# Fitting a nanobody to a BadM/Rrf2 family regulator

The site on this BadM/Rrf2 family transcriptional regulator from Neisseriales posed a problem of mixed chemistry. A loop rich in serine and aspartate lay beside hydrophobic side chains on two strands and a helix. A binder had to offer hydrogen bonds and nonpolar packing within one surface.

Target sequence: MQLTLFTDIALKAIMYLKQSSDLVTIDEIAGKFNVPRNHLIKVLNFMVHQKWIGSVRGRNGGLFYNLSSDSLKLGQTIMILENREELLDCDACILHSNCDLRGMLRGAVNAFYDYLDQYTLNDLNGQRTRAFINLLIKE

Starting nanobody: QVQLQESGGGLVQAGGSLRLSCKASGITVSDVKMTWYRQAPGKERELVALITASGIPYTVDSVKGRFTISRDNVQNTVYLEMNNLKPEDTAVYYCNAHDKDTGENYWGQGTQVTVSS

A model of the two together, with the target as the first chain:
Amino acid sequence: MQLTLFTDIALKAIMYLKQSSDLVTIDEIAGKFNVPRNHLIKVLNFMVHQKWIGSVRGRNGGLFYNLSSDSLKLGQTIMILENREELLDCDACILHSNCDLRGMLRGAVNAFYDYLDQYTLNDLNGQRTRAFINLLIKE
Amino acid sequence: QVQLQESGGGLVQAGGSLRLSCKASGITVSDVKMTWYRQAPGKERELVALITASGIPYTVDSVKGRFTISRDNVQNTVYLEMNNLKPEDTAVYYCNAHDKDTGENYWGQGTQVTVSS
Repeated sequence: MQLTLFTDIALKAIMYLKQSSDLVTIDEIAGKFNVPRNHLIKVLNFMVHQKWIGSVRGRNGGLFYNLSSDSLKLGQTIMILENREELLDCDACILHSNCDLRGMLRGAVNAFYDYLDQYTLNDLNGQRTRAFINLLIKE
Repeated sequence: QVQLQESGGGLVQAGGSLRLSCKASGITVSDVKMTWYRQAPGKERELVALITASGIPYTVDSVKGRFTISRDNVQNTVYLEMNNLKPEDTAVYYCNAHDKDTGENYWGQGTQVTVSS
């Protein structure tokens, strides 16, 4: 099972923004993580709508981490980021409503998120990650 | 050790004003992002305002035009000026500072603001 690029960008942005003492521009994040700007904009706009991060408009504007997000469970957060498509296209499947495979996969996916819910976004704060992000910010 | 102490809360009539203070020690307010949060009974803690290390202020839409965040670097203190207070502003107000070197968030004890109708 592989997380989407959307989720990967969101988690990286969260870790970067958590360590920043100033507003962070979209171009700064894109440059530091070498992420295409158009992909990053979509992810960041979604995160602003979720109120996980905030945005200040204008010439001196930018993004900031909303500390209330630290209590969000990691599994629930990733589920929201990933809950954009079904694992299977059951509309095209002749087994449709009676598909045992769909039930098995849904159960496994739920177990994956339930396991991750023992962590919160506050746990994305490991010492080695903090040290590396702080060096990136100073550059 | 980092300590934050809020003051200036109290009981005020609707339409009134209060000025909250957050005096910091063990951390310099101009080196970090300083944030005000509030929590009403039975509700989640919510962002109210912040001021960045470089001094850029921000307030949420629900208090925009009524609340102003500012900072006195000499006194190492952050202020929240609250005007035209409404009953829905009733909450415990908390000051927060984030230490990027340790990853710790420091919270004050909170100051109660009560707005009567």

All structures and outcomes described here came from computation, and none was measured. Residues are numbered sequentially along each chain, without an antibody numbering scheme.

In the starting model, the binder's CDR2 lay along target Ser21 to Leu23. Binder Leu47, Leu50 and Tyr58 gathered around target Phe64, while binder Tyr37, Asn96, Asn105 and Trp107 met target Leu67. Each round made one mutation in the best design so far.

## CDR3 and CDR2 at the target's loop and strands

In round 1, p.His98Gly was predicted to weaken binding. The binder's CDR3 histidine had formed a hydrogen bond to the backbone of target Lys18, whereas glycine made no lasting contact. Losing that polar anchor probably explained the decline, and the starting design was kept.

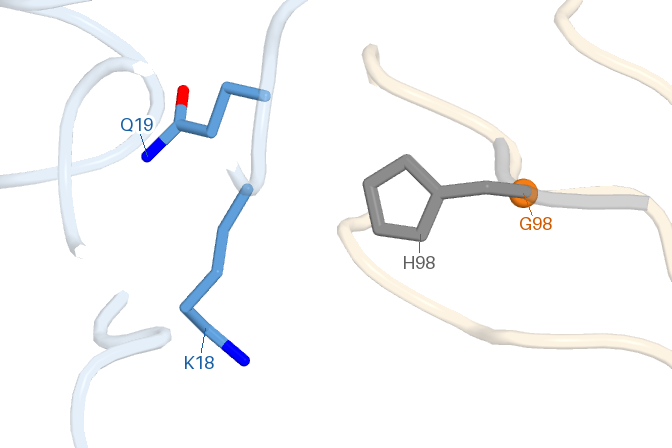
The p.His98Gly mutation beside target Lys18 and Gln19, with the old side chain in gray, the new residue in orange and target residues in blue. In every panel, a dashed line is a polar contact in that particular model; the text follows the consensus of the predictions, so the two can differ.

For p.Ala53Pro in round 2, the predicted outcome was a loss of affinity. This CDR2 alanine had rested on target Ser21 and shared a backbone-to-backbone hydrogen bond with it. Proline, which has no amide hydrogen, touched target Ser21 and Asp22 but lost that bond, a plausible cause. Binder Thr52 also let go of target Asp22, and binder Lys33 lost its hydrogen bond to the backbone of target Tyr65.

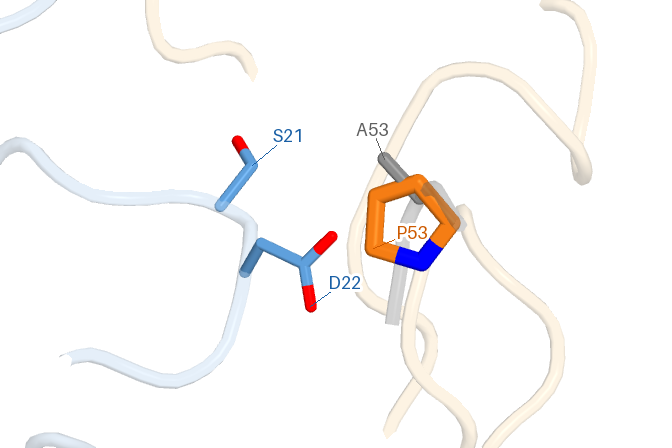
The p.Ala53Pro mutation beside target Ser21 and Asp22.

Round 3 assessed p.Leu50Val, which was predicted to fall far short of the best design so far. Both side chains touched target Phe64 from CDR2, so the contacts alone did not explain the result. The shorter valine may have covered the ring less well.

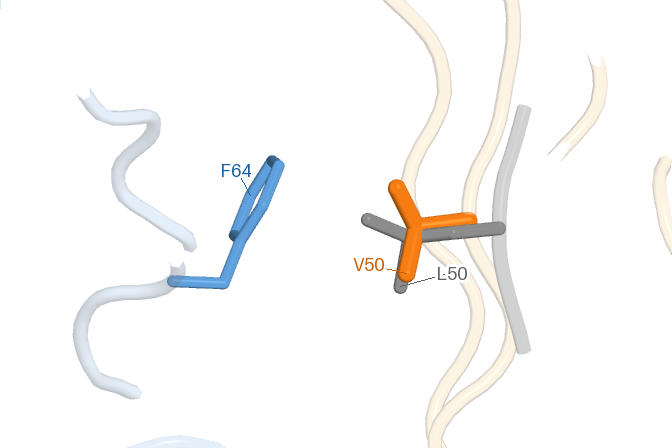
The p.Leu50Val mutation beside target Phe64.

With p.Ala53Lys in round 4, the target was expected to find the binder an essentially unchanged partner. Lysine preserved both the packing and the backbone hydrogen bond with target Ser21, suggesting room for a flexible side chain. The bond from binder Lys33 to target Tyr65 disappeared again, this time at no evident cost. Alanine was retained.

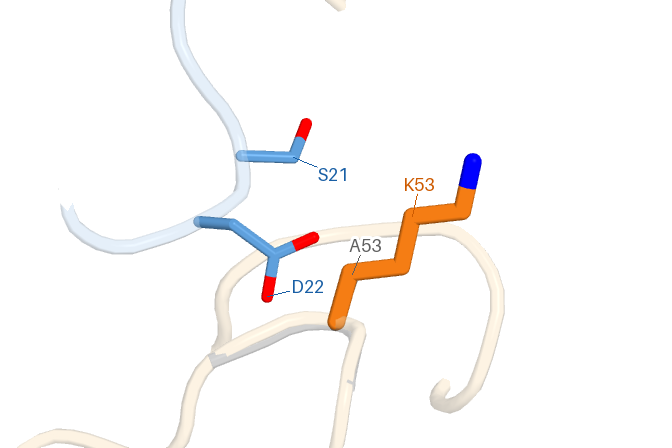
The p.Ala53Lys mutation beside target Ser21 and Asp22.

In round 5, p.Thr52Tyr was predicted to weaken binding severely. The CDR2 threonine had hydrogen-bonded to target Asp22 and nestled against both that residue and Leu23. With tyrosine, the complex could not be modelled reliably, perhaps because the ring was too large for the space.

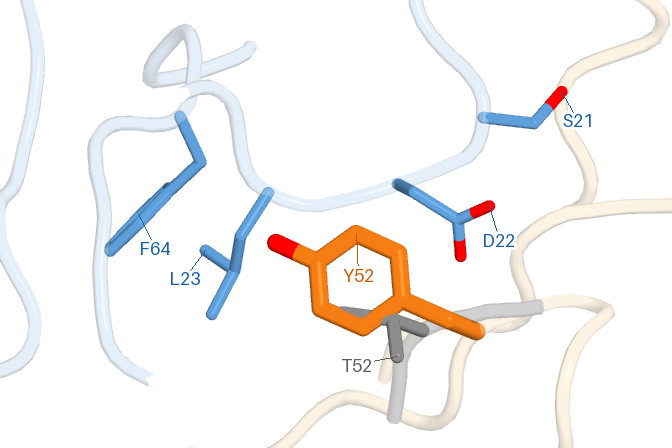
The p.Thr52Tyr mutation with target Ser21, Asp22, Leu23 and Phe64.

For p.His98Leu in round 6, the computed outcome was lower affinity. Leucine leaned on target Gln19, but its side chain could not replace the hydrogen bond to target Lys18. The contacts of binder Lys33 with target Tyr65 and binder Asn96 with target Leu67 also vanished. Taken with the glycine result, this suggested that bulk could not substitute for the histidine's polar ring.

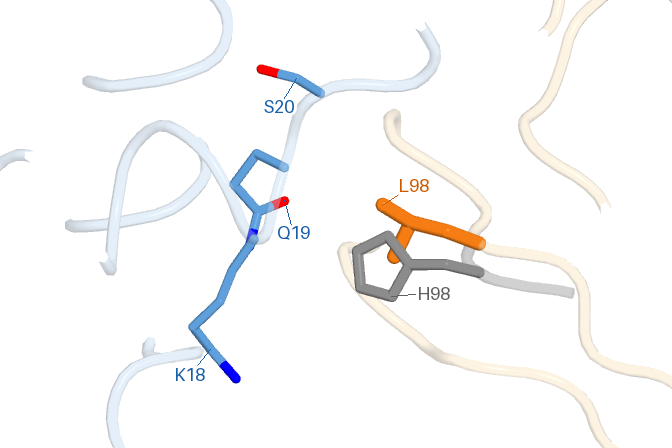
The p.His98Leu mutation beside target Lys18, Gln19 and Ser20.

## Around target Phe64 and Leu67

Round 7 assessed p.Tyr58Lys, and the binder was predicted to underperform the best design so far by a wide margin. The CDR2 tyrosine had lain against target Val56 and Phe64, while the lysine variant had no dependable placement. A flexible, charged chain was probably a poor replacement for a flat ring on this hydrophobic patch.

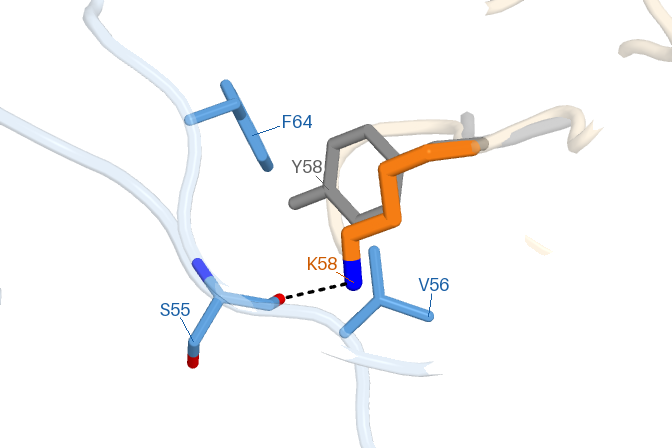
The p.Tyr58Lys mutation with target Ser55, Val56 and Phe64.

Round 8 introduced p.Asn105Gly, which was expected to make the binder a much looser partner. The CDR3 asparagine had packed against target Leu67, but glycine held no consistent contact, and binder Ile56 also parted from target Leu23. Lost packing and a more mobile loop may both have contributed.

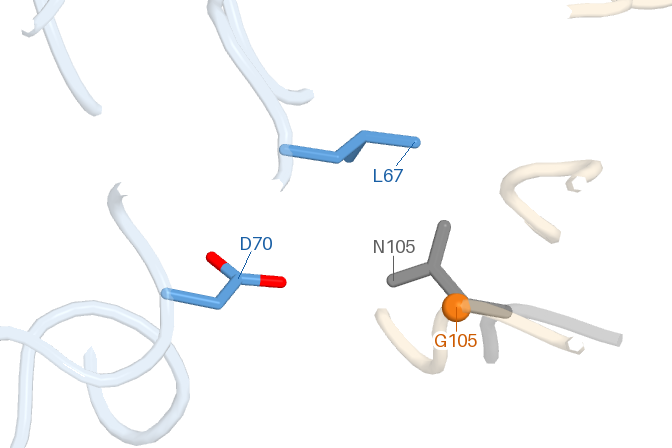
The p.Asn105Gly mutation with target Leu67 and Asp70.

In round 9, p.Leu50Glu was predicted to weaken binding sharply. Leucine had supplied a nonpolar surface for target Phe64, and with glutamate no trustworthy arrangement emerged. Burying a carboxylate against an aromatic ring is usually costly. Together, valine and glutamate implied that the position needed both reach and hydrophobicity.

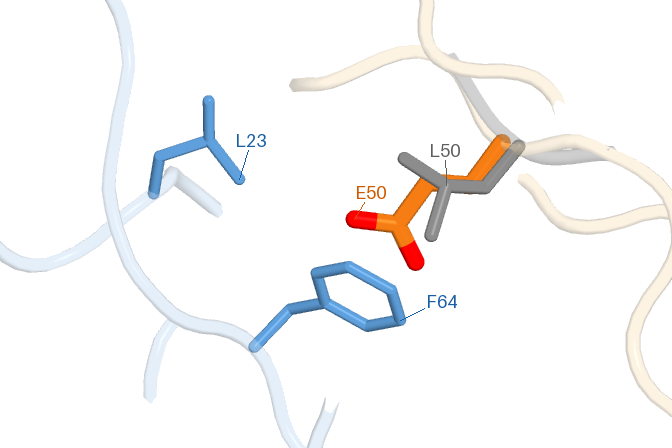
The p.Leu50Glu mutation with target Leu23 and Phe64.

For p.Tyr58Arg in round 10, the prediction was a large loss of affinity. The variant could not be placed with confidence, so nothing could be seen to replace the tyrosine's contacts with target Val56 and Phe64. Like lysine, arginine brought a positive charge near target Arg57, which may have compounded the loss of the ring.

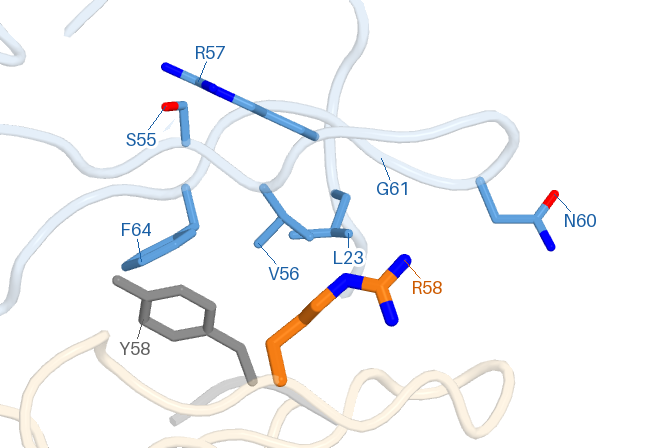
The p.Tyr58Arg mutation with target residues including Val56, Arg57 and Phe64.

## CDR2 and CDR1 along the target's serine loop

Round 11 assessed p.Thr52Ile, which was predicted to perform far below the best design so far. No reliable complex was obtained. Isoleucine shares threonine's branched shape but extends one carbon further, possibly too far for the space against target Asp22 and Leu23.

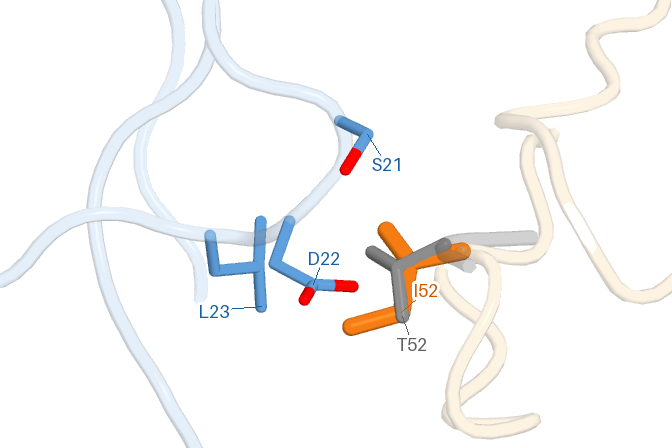
The p.Thr52Ile mutation beside target Ser21, Asp22 and Leu23.

With p.Thr52Asn in round 12, the target was expected to find the binder a far looser partner. Asparagine could in principle have hydrogen-bonded to target Asp22 as threonine had, yet the binder's position was left uncertain. Polarity alone appeared insufficient in a longer, differently branched side chain.

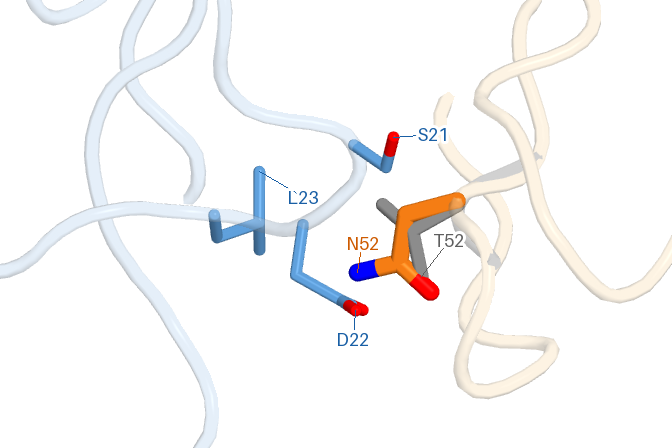
The p.Thr52Asn variant laid onto the earlier design's pose, beside target Ser21, Asp22 and Leu23.

In round 13, p.Ala53Tyr was predicted to weaken binding greatly. Alanine had sat directly against target Ser21, whereas tyrosine gave no convincing model of the complex. Since lysine had been tolerated, the difficulty was probably the rigid bulk of the ring rather than length.

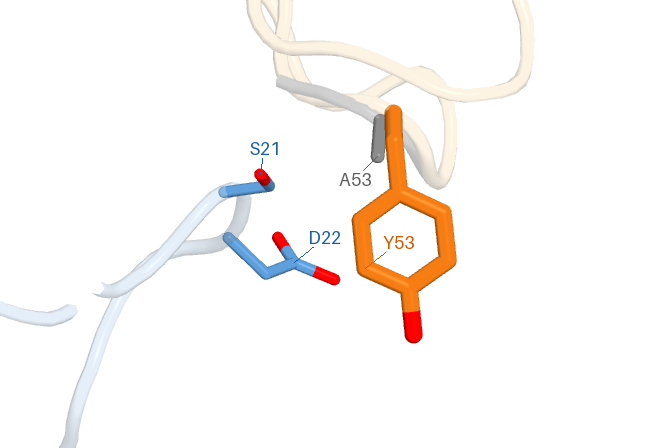
The p.Ala53Tyr mutation beside target Ser21 and Asp22.

For p.Thr52Val in round 14, the predicted outcome was a gain of affinity. Valine still packed against target Asp22 and Leu23, although the hydrogen bond to Asp22 was gone and binder Asn96 no longer touched target Leu67. Valine nearly duplicates threonine's shape, with a methyl in place of the hydroxyl. Across the four replacements, fit therefore seemed to matter more than hydrogen bonding, and the methyl may have suited target Leu23. This variant became the best design so far.

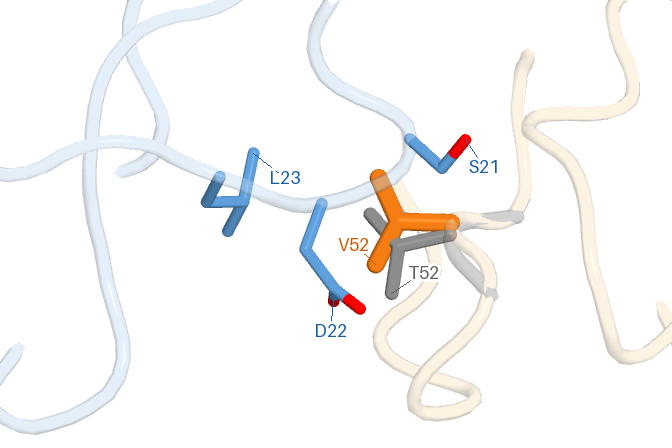
The p.Thr52Val mutation beside target Ser21, Asp22 and Leu23.

Round 15 assessed p.Val32Ser on the Val52 background, and the binder was predicted to outperform the best design so far. Both valine and serine at this CDR1 position only grazed target Ser21. Elsewhere, binder His98 gained a hydrogen bond to target Ser21, while binder Gly103 lost its backbone bond to target Asn125. The benefit may thus have been indirect, through a small adjustment of neighboring loops. The mutation was kept.

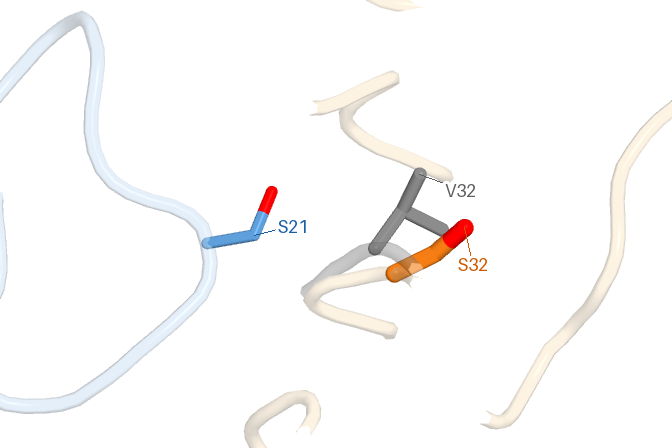
The p.Val32Ser mutation beside target Ser21.

## The assembled interface

The best design overall carried p.Thr52Val and p.Val32Ser. It was predicted to bind better than the starting nanobody, and its interface was modelled with moderate confidence.

Final nanobody: QVQLQESGGGLVQAGGSLRLSCKASGITVSDSKMTWYRQAPGKERELVALIVASGIPYTVDSVKGRFTISRDNVQNTVYLEMNNLKPEDTAVYYCNAHDKDTGENYWGQGTQVTVSS

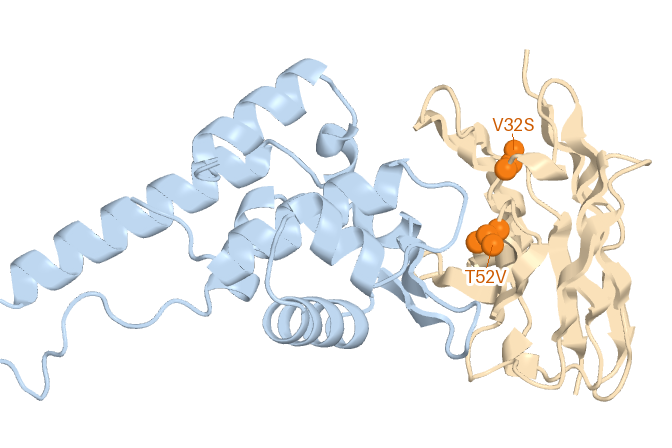
The whole final complex, with the target in pale blue, the binder in pale orange and the side chains that differ from the start as orange spheres.

## What this target asks of a binder

At target Phe64 and Val56, the predictions favored a hydrophobic cover of binder Leu50 and aromatic Tyr58. Charge at either position, or shortening Leu50, was strongly disfavored. At target Leu67 they favored keeping binder Asn105 over glycine. Binder Tyr37, Leu47 and Trp107 also packed on these patches but were never varied.

Along target Lys18 to Leu23, the predictions favored a close fit and backbone hydrogen bonds. Binder position 52 called for a small branched side chain, with valine ahead of threonine and every larger residue tried far behind. Position 53 accepted alanine or lysine, but not proline or tyrosine. Position 98 favored hydrogen-bonding histidine over glycine or leucine, and at the margin, position 32 favored serine over valine.